The target is a nitroreductase domain-containing protein.

Target sequence: MSADSFLQAVRERRSIYAIGGESPVSDDRIVEIVKEAVKHTPSAFNSQSARVLVLLGEQHHKLWDIAKEILRAIVKEDRFAATEQKLDSFRSGHGSVVFFEDLSVIEGLQAQFPSYQDHFPNWSQQSNGMLQYVIWTALESEGLGASLQHYNPLIDEKVKSTWNLPESWKLIAQMPFGKPTAPAGDKEFKPVDERVKVAK

Starting nanobody, numbered sequentially along the chain: QVQLQESGGGLVQPGGSLRLSCAASGDIRLAFSLGWYRQSPGKQRELVATINHLGIKNHVYSVKGRFTISRENAKNAWYLQMNSLKPEDTGVYYCHALYTPDLDSWGQGTQVTVSS

Predicted starting complex, target first:
């Protein structure tokens, strides 16, 4: 197998915000993809510090209802309609993948390897970013659309209490997904030769 | 709506130091990112430094190694330690709290003047 198949998936993955509740693949297939990605995405010192919550059906709706109610309390009344529309668009999707890092793992590595203690938080974020990208690309390769959202830390306490998650889980991102209802917009690329240098 | 108030600005000689503080009326742990911006005369407001809710700091190149952002959740405040000040650092410094792309707060600004 050549890298061309993988690079095709890389080229085709876009931020897709317009999503519907249908799915071209089963919930079991979505969960299988997430588990494969969690298992095989690398992490510094093989920490395996990423944690993932998959929300489907009514649990997916509940996530975005939580965000809506929290933001209703703090966004000015005359601006809340736009916020509500955005949250409702995510709610209209098929599901959400919710990303965390387990801080107990990171703090443990800091204690075990003190000379690297300042690096572990950054490496944790880098590995979580790789996991996000793998899941995003894999879901879109199955015909889903997805985007990354960051309603953390506003929603953290309610999310953890709603799904009885450990206190050590730190919320990193939320990925609503579903059947695309509109294509991604046009994308412009800065000159690649200015971003890649080759030395021989 | 969270209210932000800067303090610690003033007049200082080149090579000197200042420490800016931002006091918030709301819980800063709920902000996605806390930051400092500055506006020099005749220029647009520009980012200086951020510290996000994960503790990750970012400093723009022109201040890296000289300025340090920090936060103190217990005091509901964050800071900009400014060392080795240069005349180019002169401007109005604003603190900023970002909650979502559609929800943020700004301070009123504090003047920093670096001159002999």
């Amino acid at each position: 197998m050549s890298a061309d198949s993988f690079l095709q998936a890389v080229r085709e993955r876009r931020s897709i915000y317009a999503i519907g509740g249908e799915s071209p693949v089963s919930d079991d297939r979505i969960v299988e993809i997430v588990k494969e990605a969690v298992k095989h995405t690398p992490s510094a010192f093989n920490s395996q510090s990423a944690r993932v919550l998959v929300l489907l059906g009514e649990q997916h709706h509940k996530l975005w209802d939580i965000a809506k109610e929290i933001l209703r309390a703090i966004v000015k009344e005359d601006r809340f309609a736009a916020t509500e529309q955005k949250l409702d668009s995510f709610r209209s999707g098929h599901g959400s993948v919710v990303f965390f890092e387990d801080l107990s793992v990171i703090e443990g590595l800091q204690a075990q390897f003190p000379s690297y203690q300042d690096h572990f938080p950054n490496w944790s974020q880098q590995s979580n970013g790789m996991l996000q990208y793998v899941i995003w690309t894999a879901l879109e390769s199955e015909g889903l659309g997805a985007s990354l959202q960051h309603y953390n830390p506003l929603i953290d306490e309610k999310v953890k209490s709603t799904w009885n998650l450990p206190e050590s889980w730190k919320l990193i991102a939320q990925m609503p997904f579903g059947k695309p209802t509109a294509p991604a917009g046009d994308k412009e690329f800065k000159p690649v030769d200015e971003r890649v240098k080759v030395a021989k | 709506q969270v209210q932000l108030q800067e303090s610690g600005g003033g007049l200082v000689q080149p090579g000197g130091s200042l420490r800016l503080s931002c006091a918030a009326s709301g819980d800063i742990r709920l902000a996605f990112s806390l930051g400092w911006y500055r506006q020099s005369p005749g220029k647009q407001r520009e980012l200086v430094a951020t510290i996000n809710h994960l503790g990750i700091k970012n400093h723009v190149y022109s201040v890296k190694g000289r300025f340090t952002i920090s936060r103190e959740n217990a005091k509901n405040a964050w800071y900009l330690q400014m060392n080795s000040l240069k005349p180019e650092d002169t401007g109005v410094y604003y603190c900023h709290a970002l909650y979502t792309p559609d929800l943020d707060s700004w301070g009123q600004g504090t003047q920093v003047t670096v001159s002999s």

All structures and binding outcomes here are computed predictions, not experimental measurements.

## Position 56

With the starting nanobody as the template, what does I56W do where CDR2 meets target Q125?

Prediction: The replacement is neutral. W56 keeps the same contact, so the larger side chain seems to fit without adding anything.

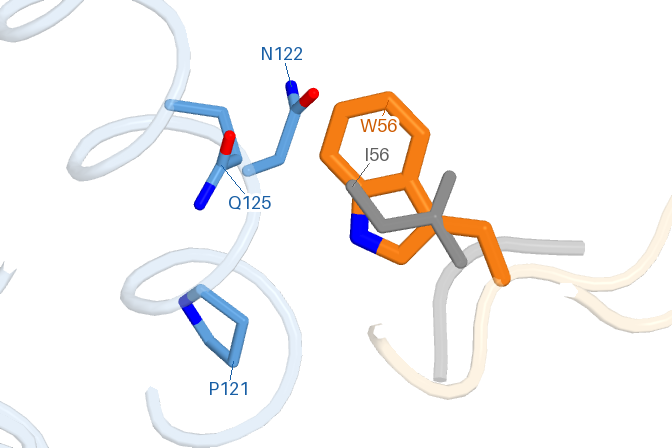
I56W near target P121, N122 and Q125, with the old side chain gray, the new one orange and target residues blue. In every panel, a dashed line is a polar contact in that particular model; the text follows the consensus of the predictions, so the two can differ.

## Positions 32 and 102

F32 in CDR1 rests against target H150 and P153, while D102 in CDR3 forms a salt bridge with target K86. What follows from F32N with D102S?

Prediction: The variant ranks lower. N32 hydrogen-bonds to the backbone of target N152, and the S102 backbone to target R79. These bonds apparently cannot make up for losing both the ring and the salt bridge.

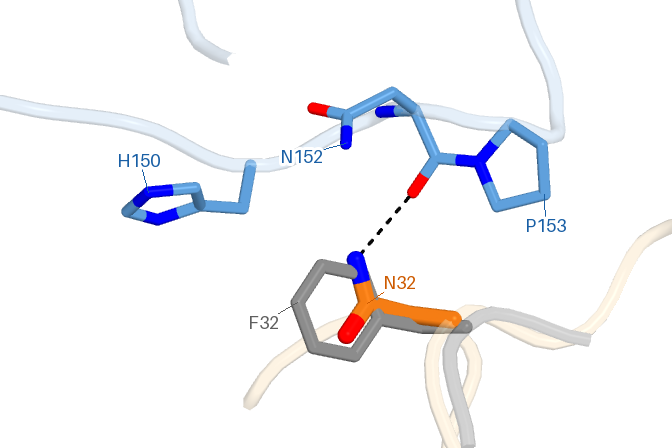
F32N beside target H150, N152 and P153.

## Position 32

Can F32V alone maintain the packing against target H150 and P153?

Prediction: The effect is strongly negative, and the nanobody cannot be placed reliably. Valine is hydrophobic, but probably too small to replace the flat ring.

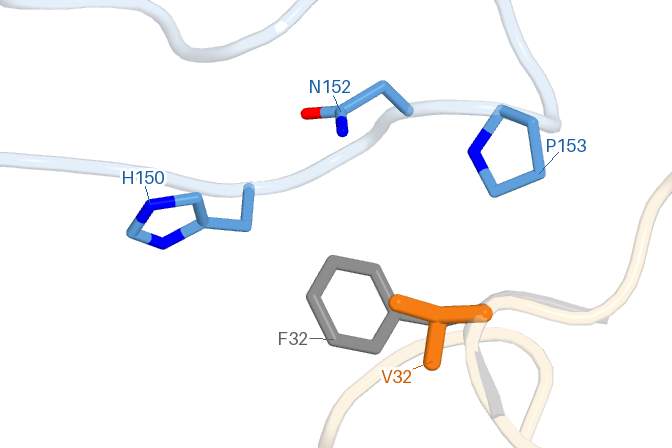
F32V beside target H150, N152 and P153.

## Position 104

D104 in CDR3 has no consistent target contact. Does D104S matter?

Prediction: The ranking barely moves. S104 also lacks a steady partner, so this charge appears dispensable.

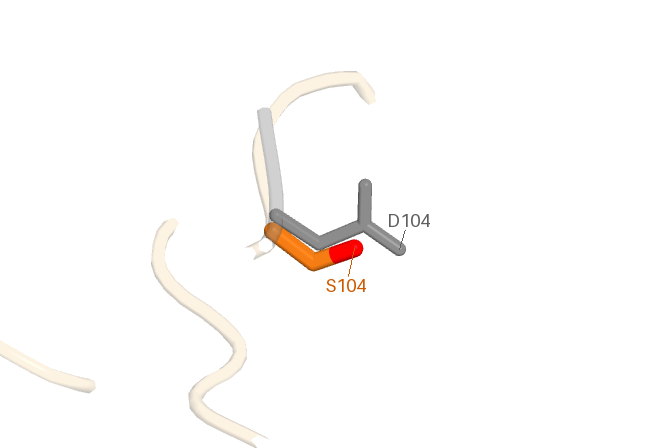
D104S, with no target residue close enough to draw.

## Position 99

Y99 in CDR3 only grazes target L154. How does Y99E fare?

Prediction: It is strongly deleterious, leaving no dependable binding pose. A charge may be costly beside this nonpolar residue.

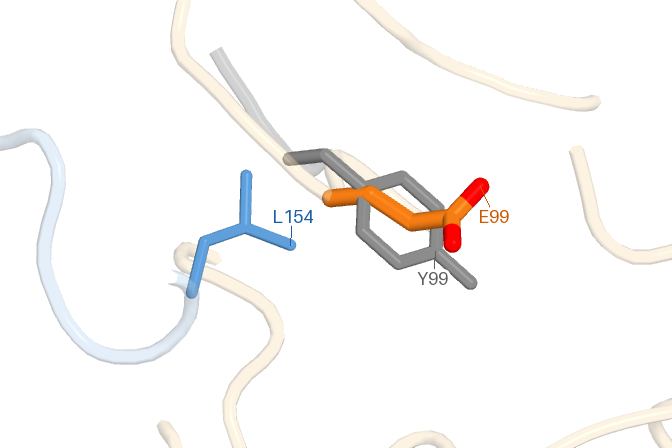
Y99E laid onto the template's pose, near target L154.

## Positions 53 and 99

H53 in CDR2 hydrogen-bonds to target N152 and lies against P153, while the binder's Y99 brushes target L154. What about H53Q with Y99R?

Prediction: The variant ranks far lower, with its pose uncertain. Losing the histidine ring, placing another charge at 99, or both could be responsible.

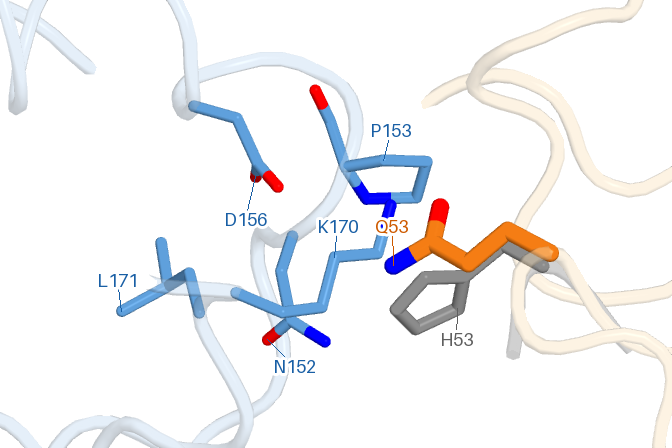
H53Q laid onto the template's pose, near target N152, P153, D156, K170 and L171.

## Positions 32 and 103

F32 contacts target H150 and P153, and L103 in CDR3 contacts target I74. What happens with F32I and L103N?

Prediction: The effect is strongly negative, and no reliable complex emerges. Removing the ring and making a hydrophobic contact polar are both plausible causes.

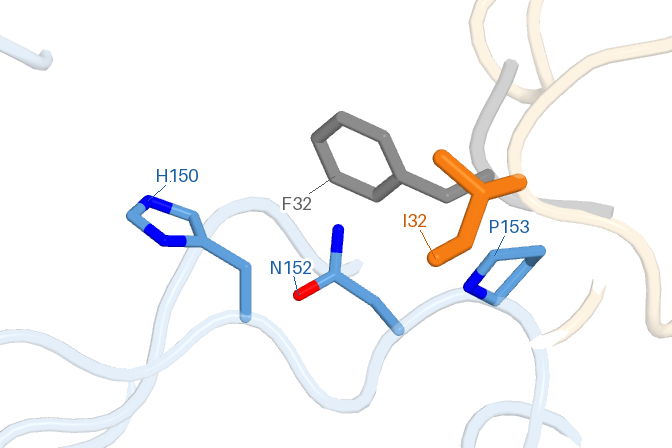
F32I beside target H150, N152 and P153.

## Position 99 again

How does Y99V affect the tyrosine's light contact with target L154?

Prediction: The replacement is neutral. V99 sits more firmly against L154, which suggests that an uncharged, hydrophobic side chain suffices here without a ring.

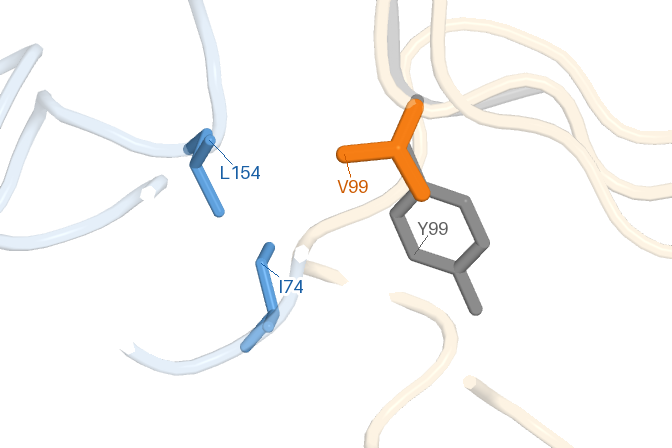
Y99V near target I74 and L154.

## Positions 30 and 32

L30 in CDR1 skims target P153 and L154, and F32 leans on target H150 and P153. What do L30I and F32L do together?

Prediction: The variant falls far below the template, with no trustworthy pose. This fits a need for a ring at 32, though L30I may contribute.

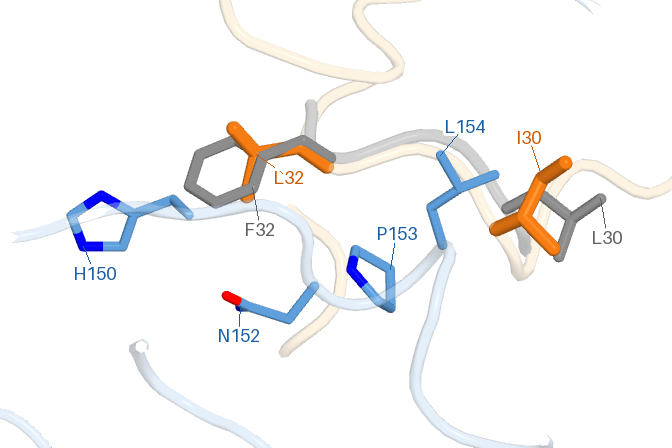
F32L and L30I near target H150, N152, P153 and L154.

## Positions 32 and 104

What if F32H changes the ring facing target H150 and P153, while D104S replaces a residue with no steady partner?

Prediction: The pair is neutral. H32 lightly contacts target H150, N152 and P153, and S104 remains free. Since D104S alone is neutral, histidine appears an adequate substitute, perhaps because it is also flat and aromatic.

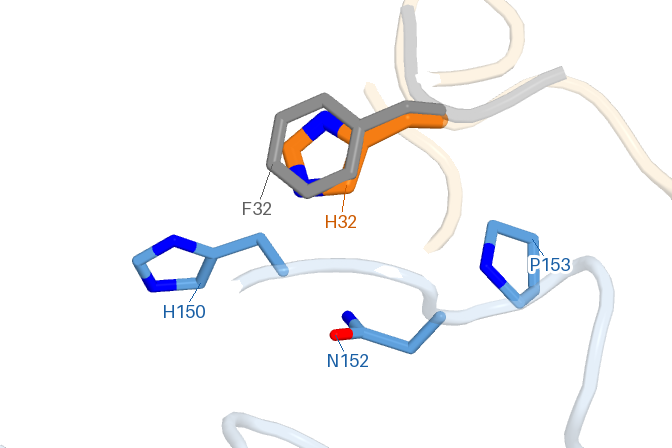
F32H beside target H150, N152 and P153.

## Positions 33 and 54

S33 in CDR1 has no regular target contact, while L54 in CDR2 nestles against target Q125, K170 and I172. What comes of S33E with L54F?

Prediction: The variant ranks higher and becomes the template. F54 keeps all three partners, E33 gains none, and the binder's H53 adds a hydrogen bond to target K170. The ring may cover this patch better, but the two replacements cannot be separated.

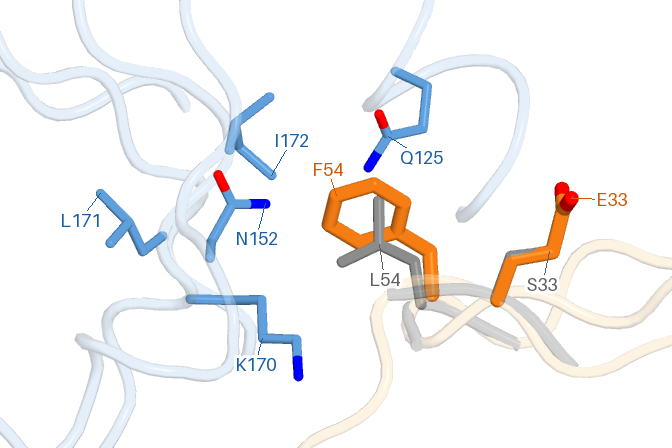
L54F and S33E, with target Q125, N152, K170, L171 and I172.

## Positions 32 and 53

F32 now contacts target H150, N152 and P153. H53 hydrogen-bonds to target N152 and K170 and lies against N152 and P153. How do F32Q and H53I fare?

Prediction: Together they are strongly deleterious. Q32 touches target P153 and hydrogen-bonds to the backbone of H150 and N152. I53 meets target P153 and K170, but its side chain cannot hydrogen-bond, and the binder's Y99 loses its packing with target L154. The new backbone bonds seem a poor trade for two rings and the histidine's bonds.

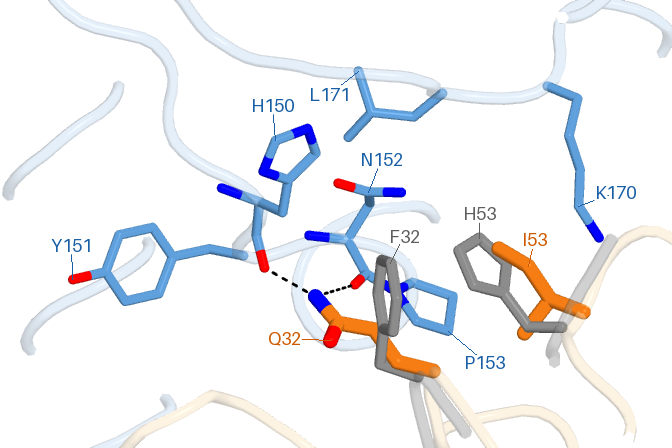
H53I and F32Q near target H150, Y151, N152, P153, K170 and L171.

## Position 31

A31 in CDR1 has only a faint contact with target P153. What does A31L bring?

Prediction: The effect is positive, and this variant becomes the template. L31 still only grazes P153, so its own contact does not explain the gain. The binder's Y99 takes over target I74 from L103, hinting at a shift in CDR3.

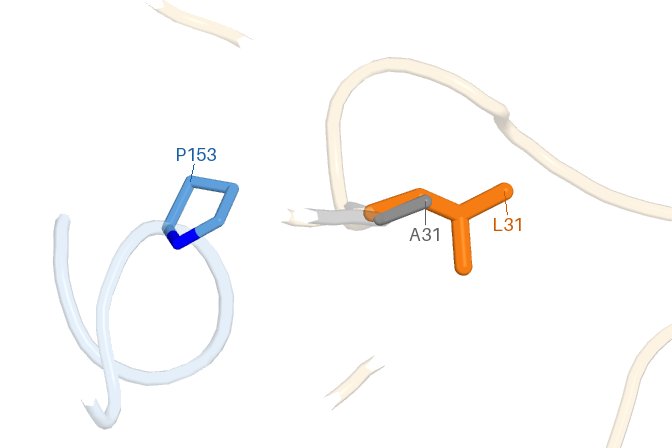
A31L near target P153.

## Positions 32 and 54

F32 lies against target H150, N152 and P153, and F54 against target Q125, K170 and I172. What happens when F32Y accompanies the reversal F54L?

Prediction: The ranking is about the same, so the template stays. Y32 contacts target H150 and P153, and L54 retains all three partners. The bond from binder H53 to target K170 disappears, suggesting that F54 helps support it.

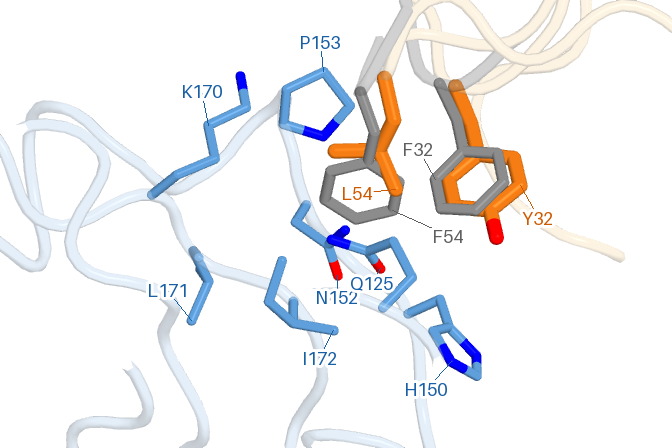
F54L and F32Y near target Q125, H150, N152, P153, K170, L171 and I172.

## Positions 32 and 101

P101 in CDR3 has no stable target contact. What if P101R joins F32Y at the ring facing target H150, N152 and P153?

Prediction: The pair is beneficial and is carried into the template. Y32 preserves all three contacts, and R101 just reaches target Y17. Keeping a ring while changing CDR3's reach or flexibility may help, but neither replacement is tested alone.

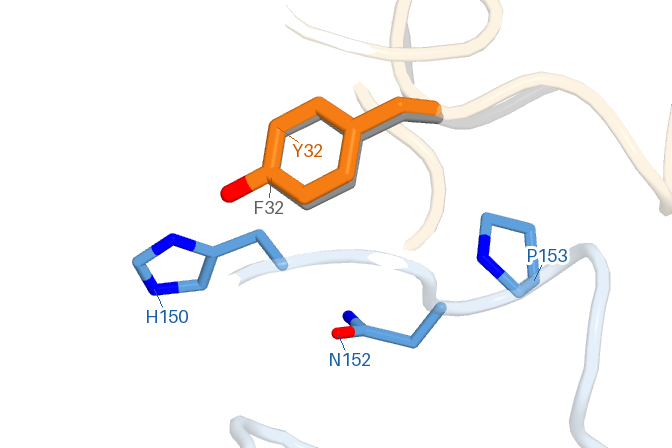
F32Y beside target H150, N152 and P153.

## Position 99 in the current template

Y99 now rests on target I74. What does Y99P do?

Prediction: The variant ranks far lower. P99 hardly reaches I74, although the binder's R101 gains contact with target H150. Since valine is tolerated in an earlier template, proline's backbone constraint is a likelier cause than size alone.

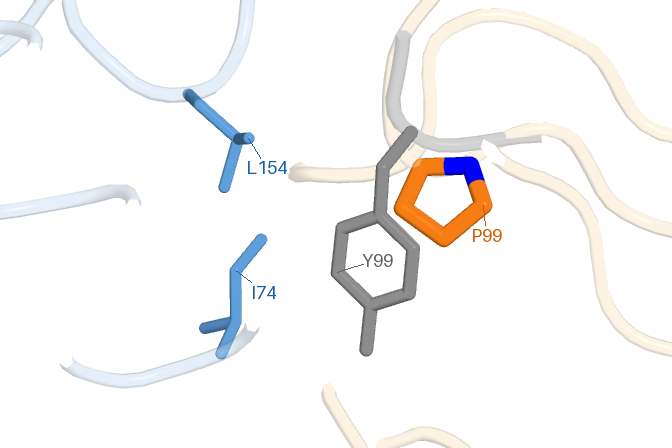
Y99P near target I74 and L154.

## Positions 30 and 103

L30 brushes target P153 and L154, while L103 now sits against target V75. What follows from L30S with L103A?

Prediction: The effect is negative. S30 keeps its light contacts, A103 only skims target I74 and V75, and the binder's D102 gains a hydrogen bond to target T83. Reduced hydrophobic packing probably outweighs that bond.

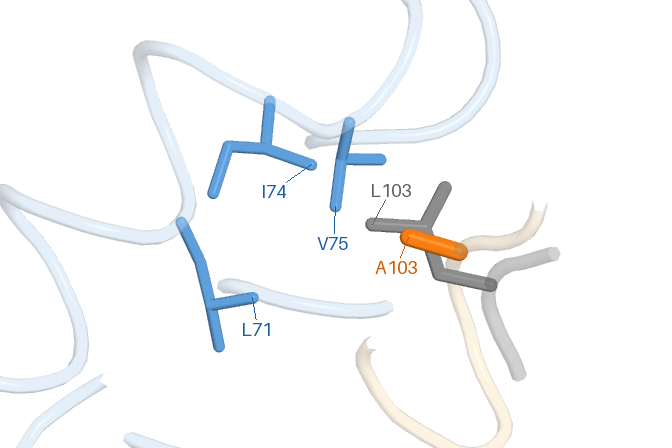
L103A near target L71, I74 and V75.

## The resulting design

The best design carries A31L, F32Y, S33E, L54F and P101R. It ranks far higher than the start, with a confidently predicted interface.

Final sequence: QVQLQESGGGLVQPGGSLRLSCAASGDIRLLYELGWYRQSPGKQRELVATINHFGIKNHVYSVKGRFTISRENAKNAWYLQMNSLKPEDTGVYYCHALYTRDLDSWGQGTQVTVSS

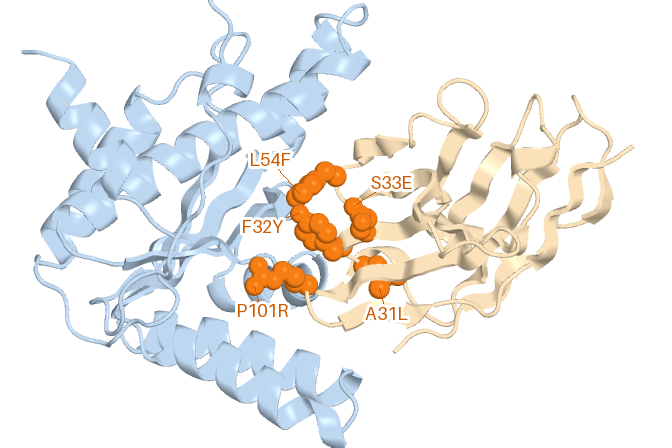
The final complex, with the target pale blue, the binder pale orange and side chains that differ from the start as orange spheres.

## What this target wants

The predictions favor an aromatic ring at binder position 32, against the target's H150–P153 loop. Phenylalanine, tyrosine and histidine all serve, while every variant with a non-aromatic residue there ranks lower, though most carry a second replacement.

In CDR2, the favored arrangement has H53 hydrogen-bonding to target N152 and K170, and a large hydrophobic residue at 54 covering target Q125, K170 and I172. Position 56 accepts isoleucine or tryptophan. Leucine at 31 in CDR1 also helps, perhaps indirectly.

In CDR3, the predictions favor tyrosine or valine at 99, near target I74 and L154, and argue against charge or proline there. The best design also keeps T100 against target Y151, D102 paired with target K86, and L103 against target V75, although none is tested alone. Trading ring or hydrophobic packing for new hydrogen bonds is consistently predicted to be unfavorable in these variants.